The target is an HPt domain-containing protein from Candida/Metschnikowiaceae: MSQEQKEKLEKSGLVEWSVFSELVAMDEDEEEFSKGLCQTFVNQFKETAQEIDDNLKSKNLEKLSSLGHYLKGSAAALGLKSISTQCERIQNYGHRVNFDNFKPEKDVDEETDEFWITLIQDAVNKAKSGFEESKAALDEYFEDEL

The starting antibody Fv, its heavy (H:) and light (L:) chains each numbered sequentially, is: VH: QVQLVQSGAEVKKPGSSVKVSCKASGYSFTIFQMHWVRQAPGQGLEWIGYIALLNDDTEYNQKFKDKATITADESTNTAYMELSSLRSEDTAVYYCARTLLGVEYWGQGTLVTVSS VL: DIQMTQSPSTLSASVGDRVTITCSASSSSVLVHWYQQKPGKAPKLLIYTASNLASGVPARFSGSGSGTEFTLTISSLQPDDFATYYCHQEYIRDNTFGQGTKVEVK

All structures and outcomes here are model predictions, untested by experiment.

What comes of serine in place of L:Val30, isoleucine in place of L:Leu31 and glutamate in place of L:Ile92? The mutant is a better predicted binder and becomes the parent sequence. In CDR-L3, where isoleucine only grazes the target's Ser66, glutamate hydrogen-bonds to Ser65, His69, Gln91 and His95 (unprefixed residues are always the target's). In CDR-L1, L:Ser30 adds a hydrogen bond to Glu51, while L:Ile31 keeps Tyr70 and reaches Leu67. Polar groups plausibly suit this polar surface, though no single swap can be credited.

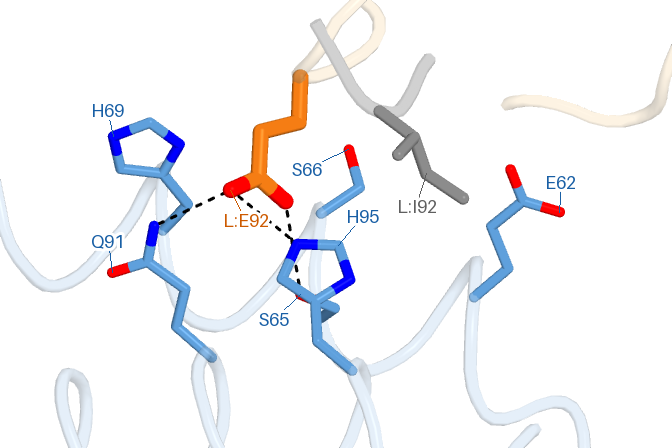
Glutamate (orange) in place of L:Ile92 (gray), with target residues including Ser65, His69, Gln91 and His95 (blue). Each close-up shows one of several predicted models, with close polar atoms joined by dashes; only those that persist from model to model count as bonds in the text.

What about phenylalanine in place of H:Ala52 and aspartate in place of H:Gly102? The pair is superior by the score, and both swaps are kept. Neither old residue has a steady target contact. The new ring lies against Gly73, whose lack of a side chain may leave room for it, while the aspartate just brushes Leu37 and Thr40. Hydrogen bonds from H:Tyr50 and L:Ser30 drop out.

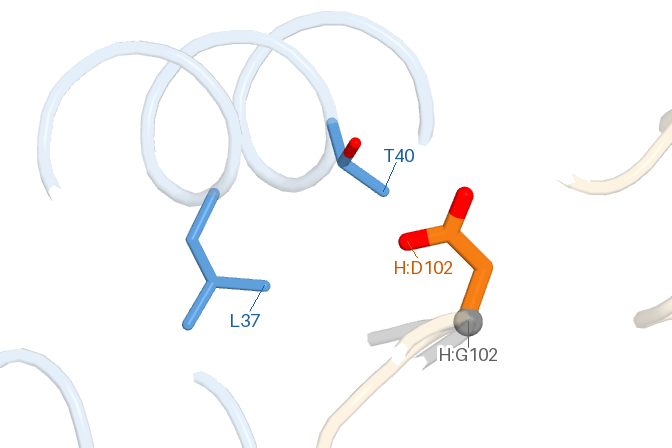
Aspartate in place of H:Gly102, with target Leu37 and Thr40.

How does valine in place of L:Ser29 fare? It gives a better predicted binder and joins the parent sequence. Serine hydrogen-bonds with Lys63 and Ser66, whereas valine merely skims Lys63. However, the neighboring L:Ser28 and L:Ser30 gain bonds to Lys63 and Glu51, respectively, so the benefit may lie in how the whole loop sits.

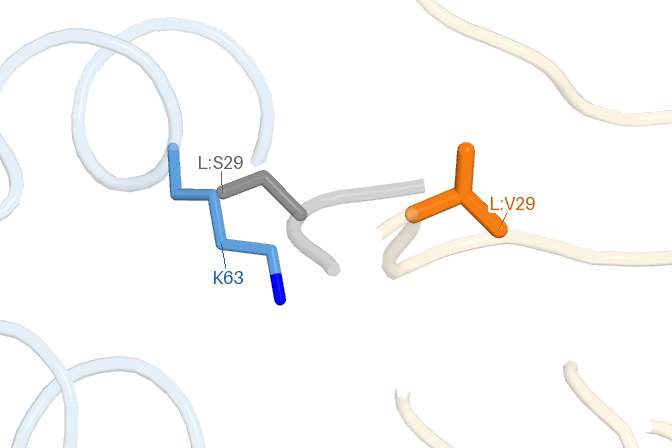
Valine in place of L:Ser29, with target Lys63 and the old binder overlaid on the new pose.

Does threonine in place of L:Tyr48 matter? The mutant is level by the score, and the parent sequence stands. This framework position trades packing against Thr40 for a hydrogen bond to Gln44, apparently an even exchange.

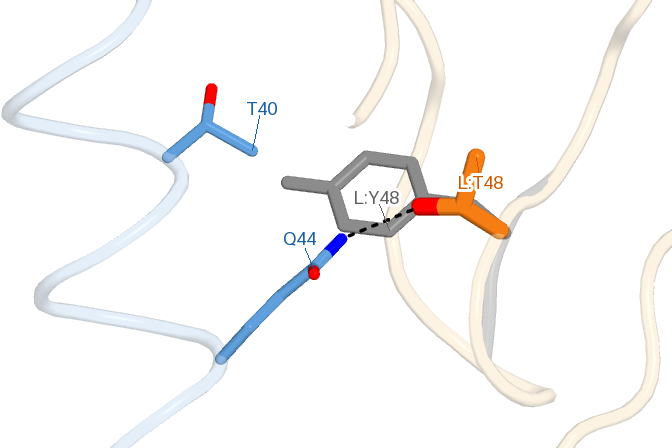
Threonine in place of L:Tyr48, with target Thr40 and Gln44.

What follows from proline in place of H:Tyr50 and alanine in place of both H:Leu101 and L:Ser30? This is a far poorer predicted binder and is discarded. The CDR-H3 leucine rests against Leu37, Thr40, Phe41 and Ser74, of which alanine reaches only Thr40. The other swaps remove hydrogen bonds to His69 and Glu51. Lost hydrophobic packing probably contributes, but cannot be separated from those bonds or from possible backbone strain caused by proline.

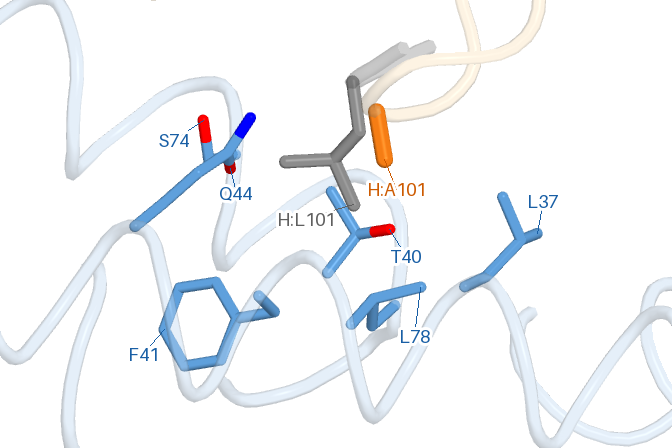
Alanine in place of H:Leu101, with target Leu37, Thr40, Phe41 and Ser74.

And glutamate in place of H:Asp57, with glycine in place of L:Tyr91? The mutant is superior by the score and becomes the parent sequence. Aspartate hardly meets His69, while the longer glutamate forms a salt bridge with Lys72. Glycine gives up the tyrosine's contacts with Glu62 and Ser66, as the adjacent L:Glu92 recovers a bond to Gln91. The new charge pair may outweigh the loss, or the more flexible loop may itself help.

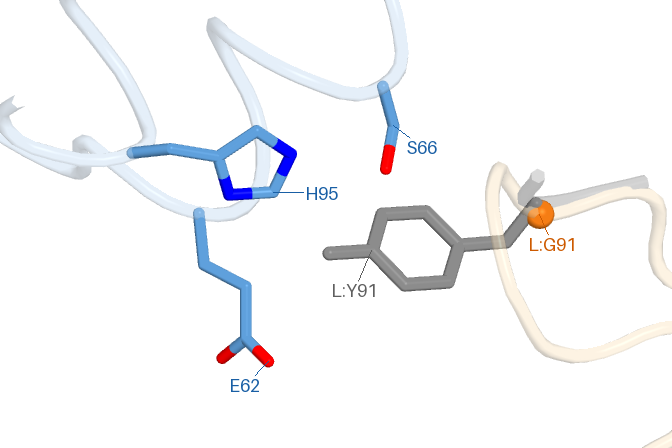
Glycine in place of L:Tyr91, with target Glu62, Ser66 and His95.

What do alanine in place of H:Val103 and tyrosine in place of L:Arg93 do? Predicted binding is about the same, so neither is kept. Alanine lets go of Leu37 but retains Phe33, and tyrosine adds only a glancing contact with His95.

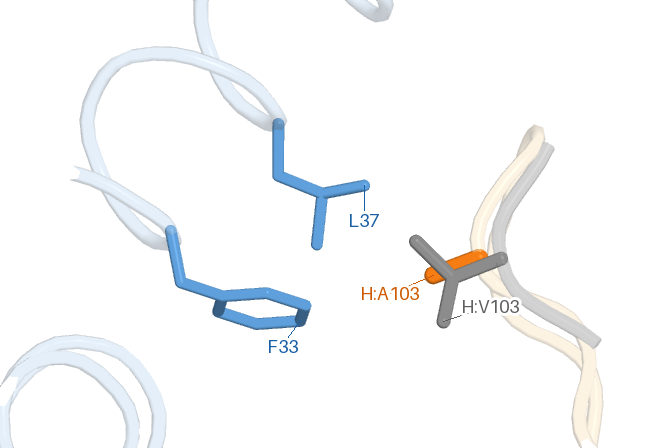
Alanine in place of H:Val103, with target Phe33 and Leu37.

How about leucine in place of H:Asn55 and isoleucine in place of H:Thr58? The mutant is a comparable predicted binder and is set aside. Leucine settles against Lys72 and Ala76, which asparagine scarcely reaches, yet with no evident benefit. Neither H:Thr58 nor its replacement engages the target steadily.

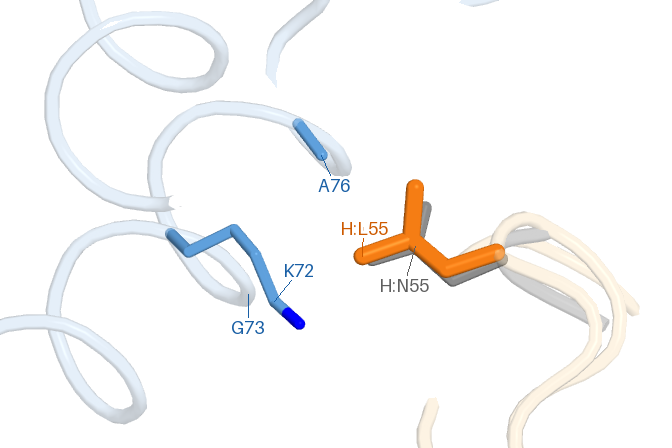
Leucine in place of H:Asn55, with target Lys72, Gly73 and Ala76.

What if leucine in place of H:Asn55 comes with tyrosine in place of H:Met34 and isoleucine in place of H:Thr99? Again the result is level by the score, and the parent sequence stays. Of the three, only the leucine contacts the target, at Lys72 and Ala76. Extra CDR-H3 packing on Phe33 and Leu78 may be offset by lost hydrogen bonds to Glu22 and Gln44.

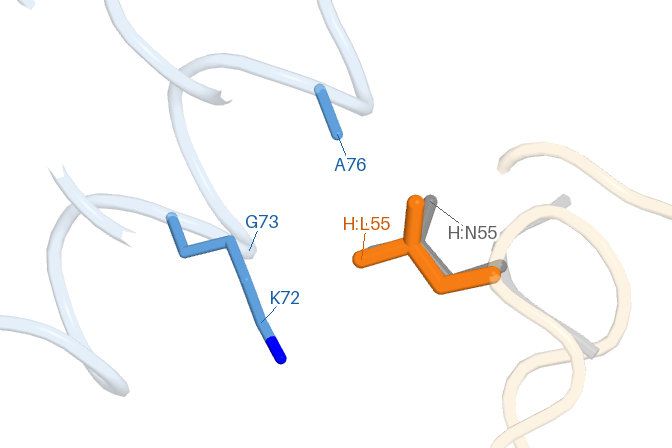
Leucine in place of H:Asn55 in the triple mutant, with target Lys72, Gly73 and Ala76.

What is the effect of histidine in place of H:Ile31 and tyrosine in place of L:Val29? The mutant is inferior by the score and is dropped. Histidine keeps Glu22 and Leu23 and adds a bond to the backbone of Val19, while tyrosine lies against Glu62 and Lys63. These added contacts do not explain the decline. L:Ser28, however, loses the Lys63 bond that arrived with valine, again suggesting that L:Val29 acts through its neighbors.

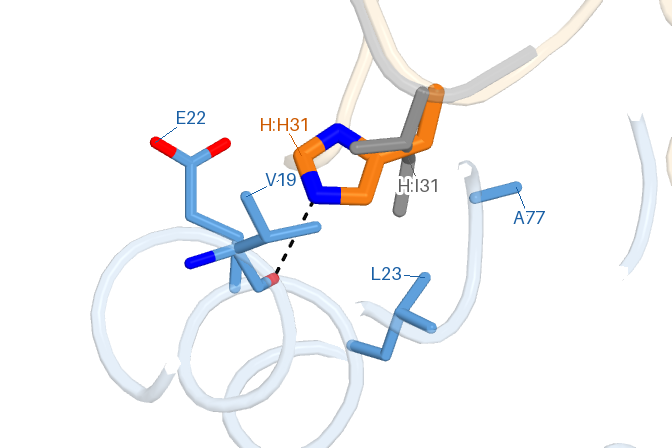
Histidine in place of H:Ile31, with target Val19, Glu22 and Leu23.

Does valine in place of L:Ile31 change anything? Predicted binding holds steady, and isoleucine remains. Both side chains lean on Tyr70, so this contact seems not to need the extra carbon.

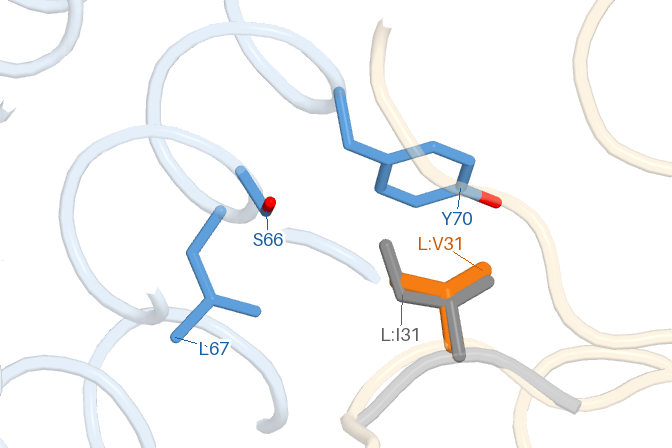
Valine in place of L:Ile31, with target Ser66, Leu67 and Tyr70.

What happens with arginine in place of both H:Tyr50 and H:Leu54? A poorer predicted binder results, and neither swap is kept. H:Arg54 forms a salt bridge with Glu22 but abandons Val19 and Ala76, and H:Arg50 lacks the tyrosine's hydrogen bond to His69. H:Phe32 and H:Phe52 also come away from Met26 and Gly73. The charge pair apparently cannot repay these losses.

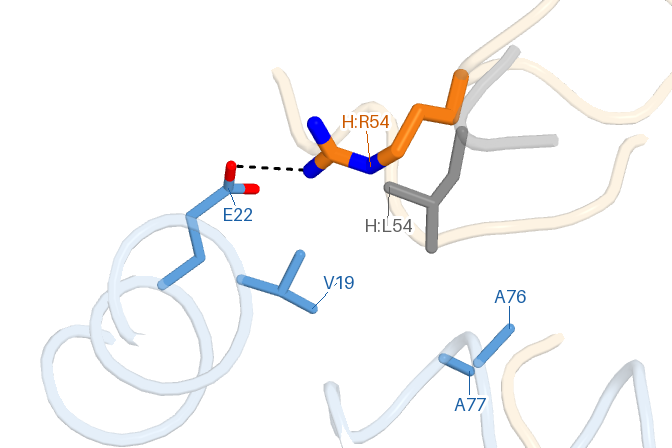
Arginine in place of H:Leu54, with target Val19, Glu22 and Ala76.

Where do serine in place of H:Leu101 and tyrosine in place of H:Asp102 lead? The mutant is inferior by the score, leaving the parent sequence unchanged. Tyrosine extends the aspartate's contact with Thr40 to Gly36 and Leu37, but small, polar serine only skirts the patch that leucine covers. As with alanine, leaving that patch unfilled is a likely cost.

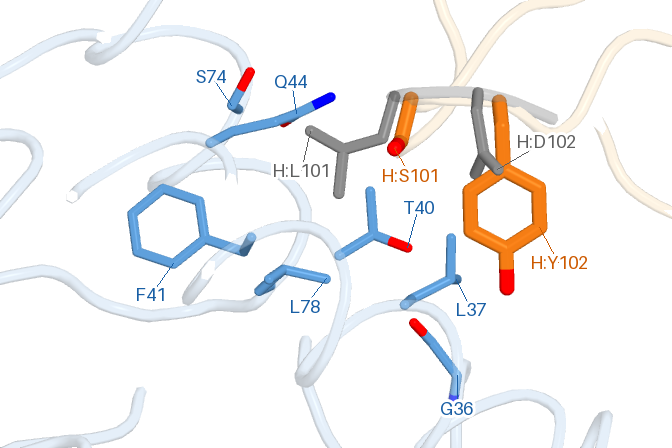
Serine in place of H:Leu101 and tyrosine in place of H:Asp102, with target Gly36, Leu37, Thr40 and Phe41.

What of proline in place of L:Ile31 and tryptophan in place of L:Tyr48? They give a similar predicted binder and are not adopted. Proline still meets Tyr70, and tryptophan covers Thr40 and Gln44 as tyrosine does. L:Thr49 loses its hold on Gln44 without apparent net cost.

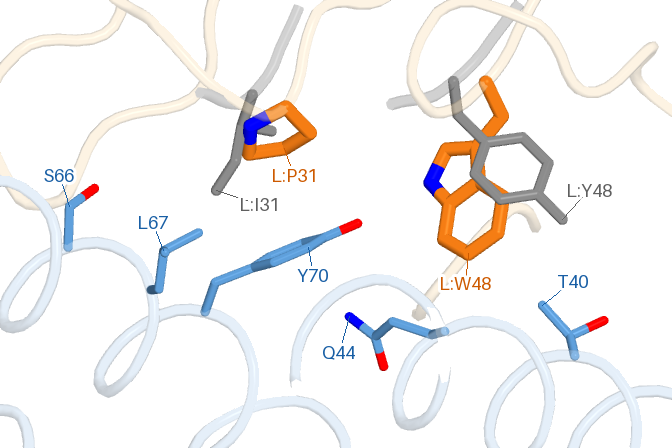
Tryptophan in place of L:Tyr48 and proline in place of L:Ile31, with target Thr40, Gln44 and Tyr70.

How do alanine in place of H:Ser28 and tyrosine in place of L:Glu92 compare with the parent sequence? They are about equal by the score and are not carried forward. Alanine stays on Glu22, bonding through its own backbone, and adds Met26. Tyrosine forfeits the glutamate's hydrogen bonds but still rests on His69 and His95, so those bonds may be dispensable, or compensated here.

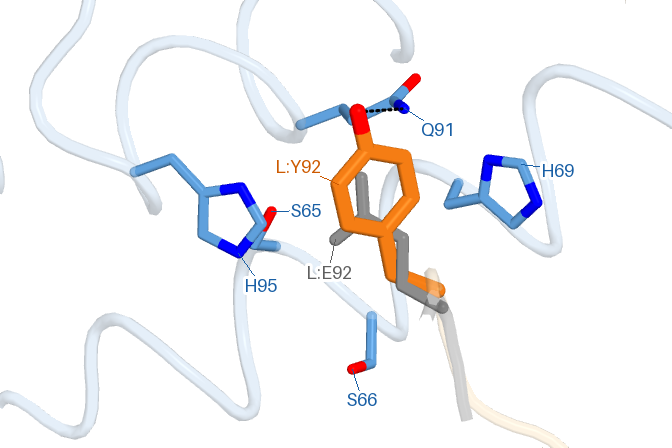
Tyrosine in place of L:Glu92, with target Ser65, His69, Gln91 and His95.

The best design, a far better predicted binder than the start, carries H:Phe52, H:Glu57, H:Asp102, L:Val29, L:Ser30, L:Ile31, L:Gly91 and L:Glu92: VH: QVQLVQSGAEVKKPGSSVKVSCKASGYSFTIFQMHWVRQAPGQGLEWIGYIFLLNDETEYNQKFKDKATITADESTNTAYMELSSLRSEDTAVYYCARTLLDVEYWGQGTLVTVSS VL: DIQMTQSPSTLSASVGDRVTITCSASSSVSIVHWYQQKPGKAPKLLIYTASNLASGVPARFSGSGSGTEFTLTISSLQPDDFATYYCHQEGERDNTFGQGTKVEVK

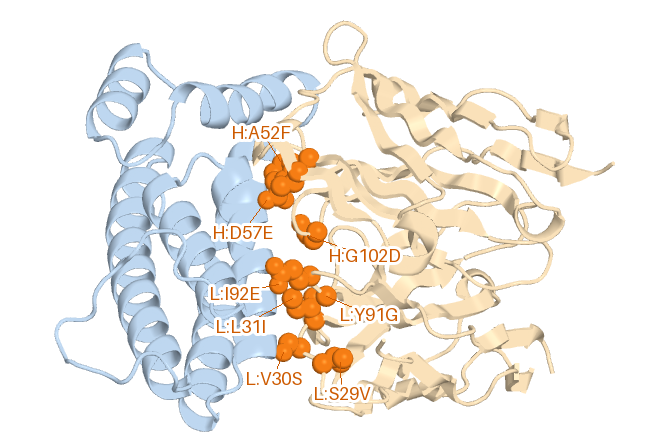
The final complex, with the target pale blue, the binder pale orange and the changed side chains as orange spheres.

The predictions favor a hydrophobic CDR-H3, with H:Leu100, H:Leu101 and H:Val103 gathered around the target's Leu37. In CDR-H2 they favor nonpolar packing by H:Phe52 and H:Leu54, a hydrogen bond from H:Tyr50 to His69, and an acid long enough to reach Lys72, as in H:Glu57. On the light chain they favor L:Val29, the only improvement isolated by a single swap, between serines that bond to Lys63 and Glu51. A compact nonpolar residue such as L:Ile31 suits Tyr70, and L:Glu92 suits the patch around His95, though tyrosine appears tolerated.

The changes to avoid, all inferred from combined swaps, are shrinking H:Leu101, putting proline or arginine in place of H:Tyr50, putting arginine in place of H:Leu54, and introducing rings at H:Ile31 and L:Val29 together. Extra contact alone does not reliably make a better predicted binder.